# Minibinder variants against a Veillonellaceae peroxiredoxin

The target is a thioredoxin-dependent peroxiredoxin from Veillonellaceae.

Target sequence: MAELKVGDKAPDFSIVNDANEIVSLKELTGQKVILYFYPKDNTPGCSVEAQQFNEAYEMLKKAGYIVLGVSRDTVKRHVNFKAKYDLQFNLLADTEEVLCHAYGVMKEKKLYGKVSSGIERSTFVIDEAGVLTHVYRGVKAKEHVGQLLKDLGL

Starting binder sequence: GPEEEEAEREELRDFFDEKFDELFDQLAELRESFEKHGASEEKERRLEAAAMRFFASKAIVYRLLGRAEFATARRKFEYYHSEIAAELARLQQ

The predicted pose of the binder on its target:
């Protein structure tokens, strides 16, 4: 399966957020989107990344971006995670891995007959026309948001 | 109470999940490296032994967590994780 790259049209999606509302990329036409994927709510690394996006959120909004965080957690877990850190952006509940597979962020590893499958921490920046302008795969939670802000000129 | 206990269990589970997943990834990456570049029979045996300790340690920690033995679960986790991480570091040399 060919990996998404800068210049590709971002795969469309329709998925529930932490408020049980459908969010679709098609309905976000005209809006710049930062779509980031993380392994699991409430883990230390994912909490750091979410808090860093949250700290930057007003600046990102002023620059015309919205932030959407994606994991395989349920709506209920997203509600708790958002409340714990007072996150100001939407979390998408990709419990069936549809969005994860569309963006190619699922990684499977095998170790002596045991299989682990999980989300590789990734971020996709999507412009107003639905086109990918930045693609980040396998990022480190602590360093990623700072680097993303620099790359966006913020 | 039962609500506080379940909250503590969920918090520890999330922490253990992340740390064990990271360690699983390190084990798997090292095995892929051994397969790609070759490794001595001794290093291959040590890596497999470390993986078996990892699976056994994980089972023990999560059983303790399920039984609400939180302090013991955390102490065992710290010991096992540290031991396995140290062996992986030695195998990478």
């Amino acid at each position: 399966m060919a990996e998404l790259k800068v210049g590709d049209k971002a795969p469309d999606f329709s998925i529930v957020n932490d408020a049980n509302e459908i969010v679709s990329l098609k309905e976000l036409t005209g809006q710049k989107v930062i779509l980031y994927f993380y392994p699991k709510d409430n883990t230390p690394g994912c909490s750091v990344e979410a808090q860093q996006f949250n700290e930057a959120y007003e600046m990102l909004k002023k620059a015309g971006y919205i932030v959407l965080g994606v994991s395989r957690d349920t709506v209920k877990r997203h509600v708790n995670f958002k409340a714990k850190y007072d996150l100001q952006f939407n979390l998408l509940a990709d419990t069936e891995e549809v969005l994860c597979h569309a963006y190619g962020v699922m990684k499977e590893k095998k170790l002596y007959g045991k299989v682990s499958s999980g989300i590789e921490r990734s971020t996709f920046v999507i412009d107003e026309a639905g086109v990918l302008t930045h693609v980040y795969r396998g990022v480190k939670a602590k360093e990623h948001v700072g680097q993303l802000l620099k790359d966006l000129g913020l | 109470g039962p609500e506080e206990e379940e909250a503590e269990r969920e918090e520890l589970r999330d922490f253990f999940d992340e740390k064990f997943d990271e360690l699983f990834d390190q084990l798997a990456e090292l095995r892929e490296s051994f397969e790609k570049h070759g490794a001595s029979e001794e290093k291959e045996r040590r890596l497999e032994a470390a993986a078996m300790r990892f699976f056994a340690s994980k089972a023990i920690v999560y059983r303790l967590l399920g039984r609400a033995e939180f302090a013991t679960a955390r102490r065992k986790f710290e010991y096992y994780h540290s031991e396995i991480a140290a062996e992986l570091a030695r195998l990478q040399q």

All structures and binding effects here are predicted rather than measured, and may be mistaken.

## The target's Leu111 region and Lys40 loop

The first variant changes binder arginine 31 to glutamine in helix 1 and glutamate 48 to lysine in helix 2. Arg31 lies against target Leu111 and Tyr112, and Glu48 against Tyr112. With these mutations, the binder is expected to bind more tightly than the starting design.

Both new residues keep the same partners. Farther away, binder Glu11 gains a salt bridge to target Lys84, and binder Asp14 a hydrogen bond to target Asn42. The binder may be settling differently on the target, though neither mutation can be credited alone. This variant becomes the baseline, the design on which further mutations are made and judged.

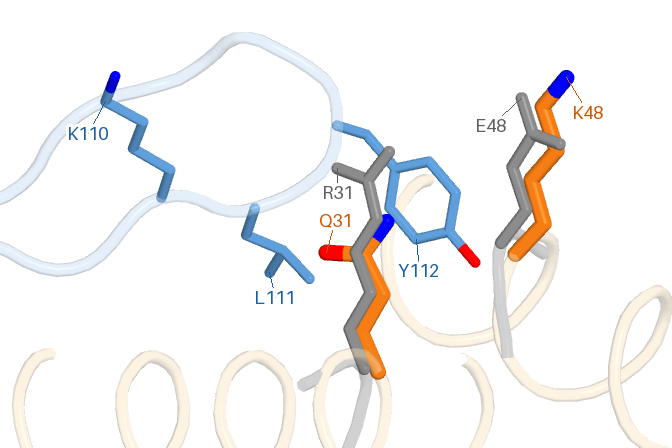
Arginine 31 to glutamine and glutamate 48 to lysine, with old side chains in gray, new ones in orange, and target Lys110, Leu111 and Tyr112 in blue. In every panel, a dashed line is a polar contact in that particular model; only those that persist from model to model count as bonds in the text.

The next variant changes aspartate 14 to proline and leucine 27 to tyrosine, both in helix 1. Asp14 forms salt bridges with target Lys40 and Arg77 and a hydrogen bond with Asn42, while Leu27 rests on target Leu111. With both in place, predicted binding is about the same as for the baseline, which stays unchanged.

Pro14 gives up the polar bonds but sits against target Asn42 and Thr43. Tyr27 still meets Leu111, and binder Phe24 now reaches target Val115. Added packing may offset the lost charge pairs.

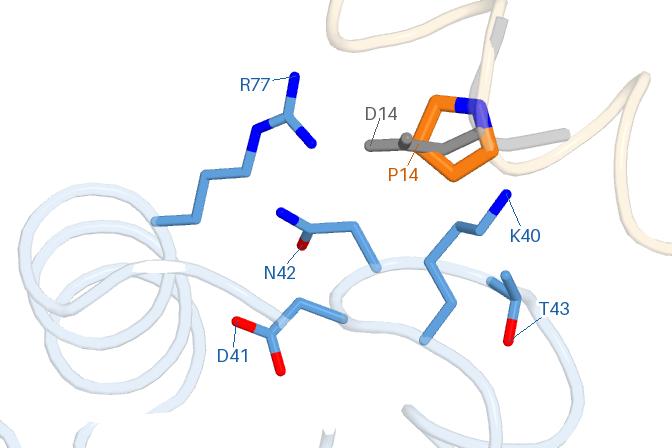
Aspartate 14 to proline, near target Lys40, Asn42, Thr43 and Arg77.

Aspartate 25 to serine alters a helix 1 residue that leans on target Lys109. This change does not appreciably alter the binder's predicted affinity, and the baseline stays. Ser25 keeps the contact and adds a hydrogen bond to Lys109, while binder Ala28 loses touch with that lysine. A small, neutral hydroxyl side chain seems to serve as well as an acid here.

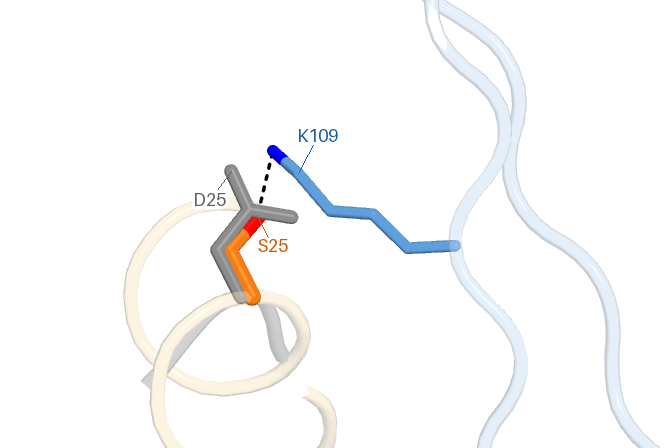
Aspartate 25 to serine, beside target Lys109.

Glutamate 18 to lysine in helix 1 is paired with phenylalanine 55 to aspartate in helix 2. Glu18 lies over target Thr43 and Pro44, hydrogen bonding to Thr43 and the Gly45 backbone. Phe55 covers target Leu111 and Lys114. For this variant, the modelled interface binds far worse, and it is dropped.

Lys18 stays against Thr43 and Pro44 without the hydrogen bonds, which its amine cannot accept. Asp55 forms a salt bridge with Lys114 but leaves Leu111. Binder Glu11 also loses its bond to target Lys84, and binder Asp14 those to target Lys40 and Asn42. The disrupted polar network, the lost hydrophobic cover or both could be responsible.

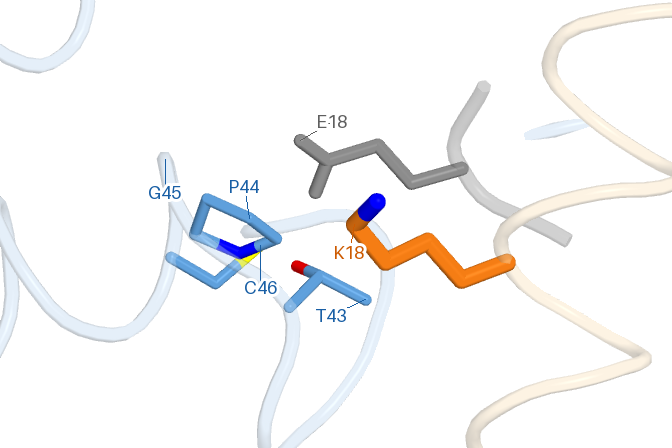
Glutamate 18 to lysine, with target Thr43, Pro44, Gly45 and Cys46.

## Target Lys109

Glutamate 29 to aspartate shortens a helix 1 side chain that forms a salt bridge with target Lys109. Our model suggests that this mutation enhances recognition of the target, and it joins the baseline. Asp29 makes the same salt bridge, so the contacts do not explain the gain. One possibility is that a shorter side chain gives up less freedom on binding.

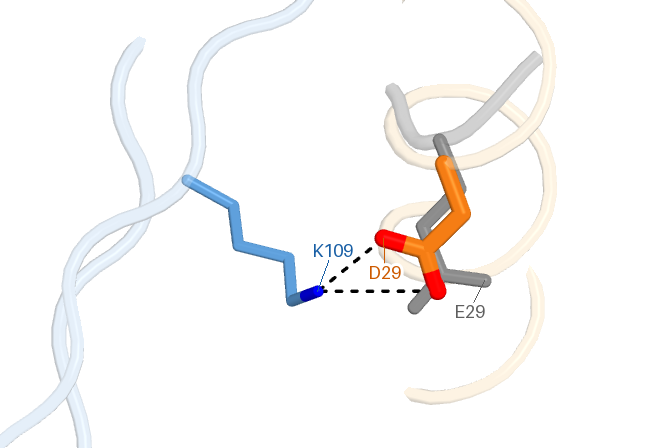
Glutamate 29 to aspartate, facing target Lys109.

At the same position, aspartate 29 to glutamine puts a neutral amide in place of the acid paired with target Lys109. With this mutation, the binder is expected to bind much less tightly, so Asp29 stays.

Gln29 finds no lasting partner, and binder Ala28 loses its contact with Lys109. Binder Asp25 picks up a salt bridge to the lysine, apparently without making up the loss. This suggests that the placement of the negative charge matters.

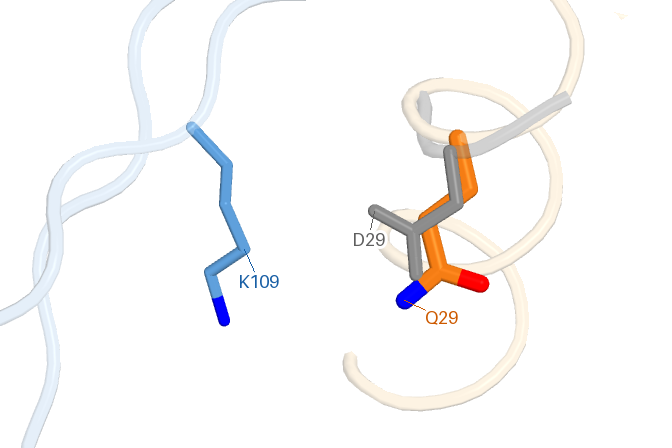
Aspartate 29 to glutamine, with target Lys109.

## Around target Pro44 and Tyr112

Lysine 19 to isoleucine in helix 1 and glutamate 44 to methionine in helix 2 both lie at the rim of the interface. Binder Lys19 only grazes target Pro44, as binder Glu44 does target Tyr112. With these mutations in place, predicted binding is weaker than for the baseline, and neither is kept.

Ile19 makes no stable contact, and Met44 remains marginal. Binder Glu18 gains a salt bridge to target Arg121 and binder Phe24 a contact with target Val115, so the contacts offer no clear reason for the decline. Leaving hydrophobic side chains unburied may carry a cost.

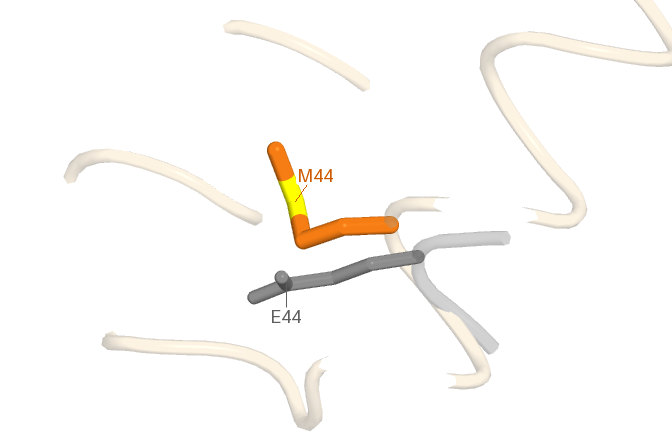
Glutamate 44 to methionine, with no target residue near enough to draw.

Another variant changes glutamate 10 to lysine and phenylalanine 15 to histidine in helix 1. In the baseline, Glu10 forms a salt bridge with target Arg77, and Phe15 rests on target Pro44. Together these changes greatly decrease the binder's predicted affinity and are set aside.

Lys10 has no persistent contact, and His15 only skims Pro44. Binder Glu11 and Asp14 lose their hydrogen bonds to target Asn42, and Glu11 its bridge to target Lys84. A positive charge near arginine and a more polar ring against proline are both plausible causes.

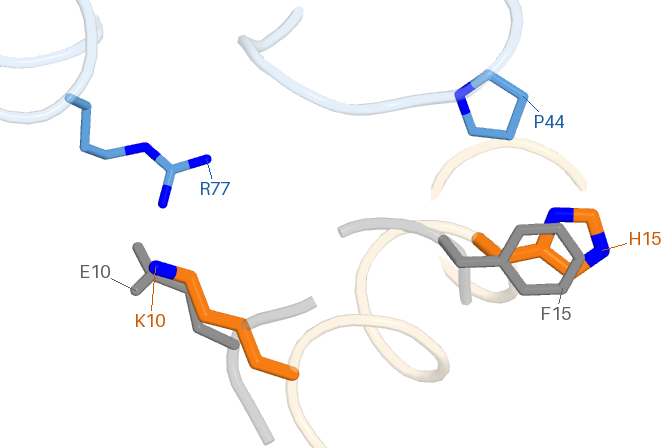
Phenylalanine 15 to histidine and glutamate 10 to lysine, with target Pro44 and Arg77.

In helix 2, leucine 47 to phenylalanine is combined with phenylalanine 55 to leucine. Leu47 hardly reaches target Tyr112, whereas Phe55 lies against target Leu111 and Lys114. For this variant, the interface is predicted to bind far worse, and the baseline stands.

The binder cannot be placed reliably on the target, so its new contacts are unknown. Both this variant and the one carrying Asp55 remove the aromatic ring, which hints that it matters, but each includes a second mutation.

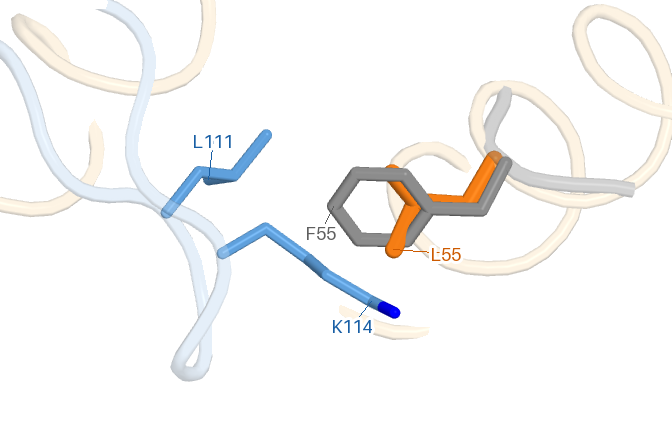
Phenylalanine 55 to leucine, overlaid on the baseline's pose, with target Leu111 and Lys114.

Leucine 27 to methionine in helix 1 comes with glutamate 44 to glutamine in helix 2. Leu27 contacts target Leu111, and Glu44 just brushes target Tyr112. Our model suggests that the pair hinders recognition of the target, and it is not carried forward.

Both new residues keep those contacts, and binder Phe24 adds one with target Val115. The contacts leave the decline unexplained, and it cannot be assigned to either mutation.

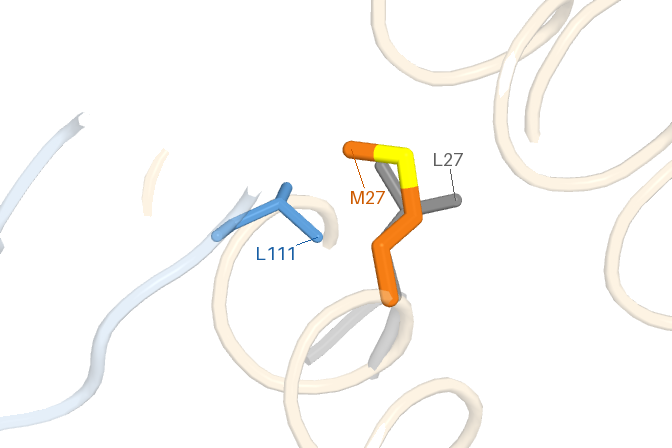
Leucine 27 to methionine, next to target Leu111.

## The binding face of helix 1

The next variant changes glutamate 11 to aspartate and aspartate 25 to serine. Glu11 has a hydrogen bond to target Asn42 and a salt bridge to Lys84. In this baseline, Asp25 pairs with target Lys107 and leans on Lys109. With these mutations, the binder is expected to bind more tightly, and both enter the baseline.

Asp11 keeps the same bonds, while Ser25 trades the aspartate's contacts for a hydrogen bond to Lys109. Ser25 alone made little difference earlier, which points tentatively to the shorter acid at position 11. The baseline has changed since then, however, and Asp11 is not tested alone.

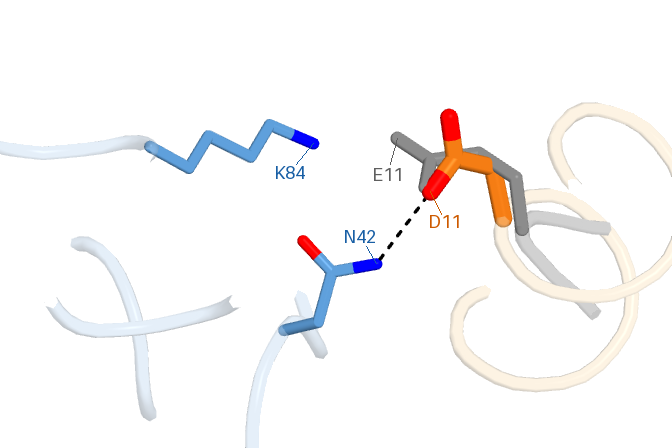
Glutamate 11 to aspartate, with target Asn42 and Lys84.

Aspartate 17 to tyrosine and alanine 28 to tyrosine put aromatic rings opposite target lysines. Asp17 forms a salt bridge with Lys40, and Ala28 sits against Lys109. With both in place, computed binding is weaker than for the baseline, which is retained.

Tyr17 lies along target Lys40, Tyr28 meets target Lys109 and Lys110, and binder Gln31 gains a hydrogen bond to the Lys110 backbone. However, Lys40 loses its salt bridges to binder positions 14 and 17, and Lys109 its bridge to binder Asp29. The extra packing seems a poor exchange for these charge pairs.

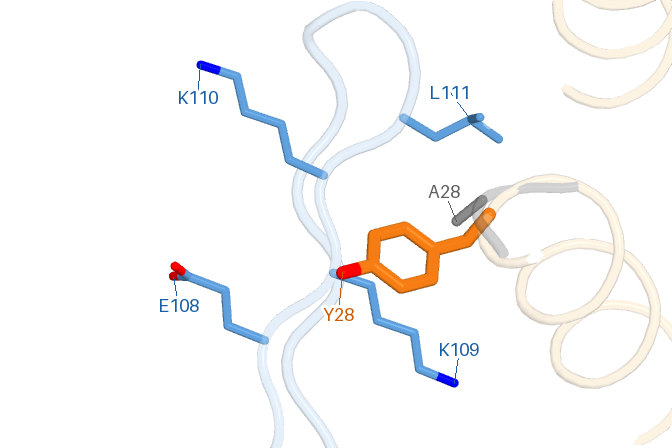
Alanine 28 to tyrosine, near target Glu108, Lys109, Lys110 and Leu111.

Phenylalanine 15 to methionine replaces the ring resting on target Pro44 with a flexible nonpolar chain. This change leaves the binder's predicted affinity about the same, and the baseline keeps Phe15. Met15 also rests on Pro44, suggesting that hydrophobic contact is enough here without an aromatic ring.

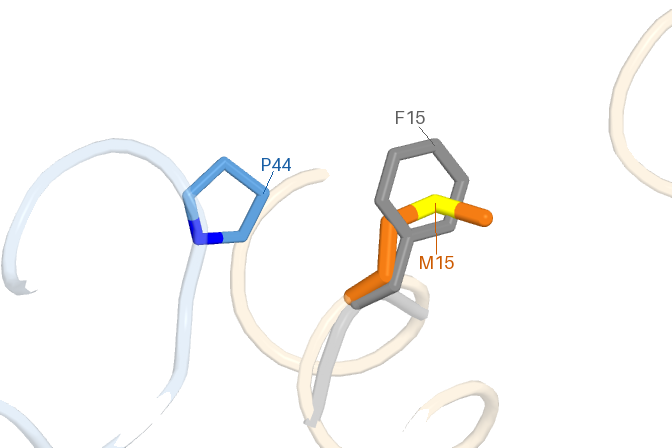
Phenylalanine 15 to methionine, beside target Pro44.

## The binder alanines facing target Lys109 to Tyr112

In helix 2, glutamate 44 to methionine is paired with alanine 51 to tyrosine. Glu44 scarcely meets target Tyr112, while Ala51 nestles against both Leu111 and Tyr112. For this variant, the modelled interface binds far worse, and neither mutation is kept.

Met44 stays peripheral. Tyr51 keeps the alanine's partners and reaches target Lys114, and binder Lys48 gains a backbone hydrogen bond with Tyr112. Yet binder Met52 comes away from Tyr112, binder Phe55 leaves Leu111, and binder Ser25 loses its bond to target Lys109. The large ring probably crowds its neighbours off the target, though Met44, also present in an earlier unfavorable variant, may contribute.

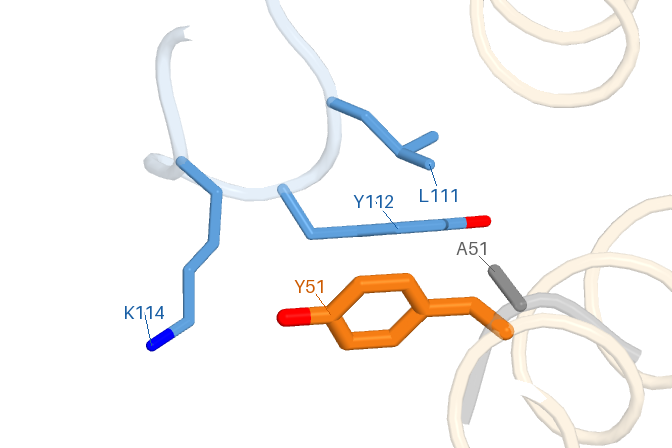
Alanine 51 to tyrosine, with target Leu111, Tyr112 and Lys114.

In helix 1, aspartate 11 to isoleucine accompanies alanine 28 to methionine. Asp11 bonds to target Asn42 and Lys84, and Ala28 touches target Lys109. Our model suggests that these mutations severely hinder recognition of the target, so the baseline stays.

No dependable binding arrangement emerges from which to read contacts. Isoleucine cannot make the acid's polar bonds and methionine may crowd Lys109, but either explanation is conjecture.

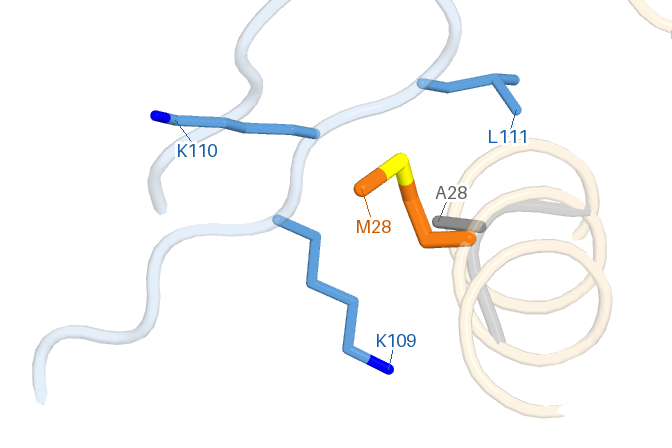
Alanine 28 to methionine, overlaid on the baseline's pose, with target Lys109, Lys110 and Leu111.

## The whole interface

The best design carries glutamate 11 to aspartate, aspartate 25 to serine, glutamate 29 to aspartate, arginine 31 to glutamine and glutamate 48 to lysine. It is predicted to bind far better than the start, with a confidently modelled interface.

Final binder sequence: GPEEEEAEREDLRDFFDEKFDELFSQLADLQESFEKHGASEEKERRLKAAAMRFFASKAIVYRLLGRAEFATARRKFEYYHSEIAAELARLQQ

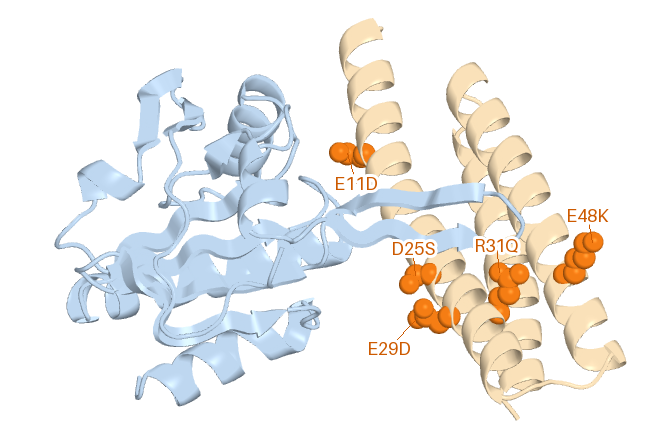
The final complex, with the target in pale blue, the binder in pale orange and side chains that differ from the start as orange spheres.

The predictions favor an acidic face on helix 1. Binder Asp11, Asp14 and Asp17 together engage target Lys40, Asn42, Arg77 and Lys84, while binder Glu18 hydrogen bonds to target Thr43 and Gly45. Opposite target Lys109, the clearest preference is for an acid at position 29, with aspartate ahead of glutamate. Serine suffices at 25.

They also favor nonpolar cover: phenylalanine or methionine at 15 for target Pro44, and binder Phe24, Leu27, Ala51, Met52 and Phe55 around target Leu111 and Tyr112, flanked by binder Gln31 and Lys48.

The predictions argue most directly against removing the charge at 29. On the less certain evidence of paired mutations, they also discourage lysine at 10 or 18, hydrophobic replacements at 11, 17, 19 or 44, bulky side chains at 28 or 51, and loss of the ring at 55.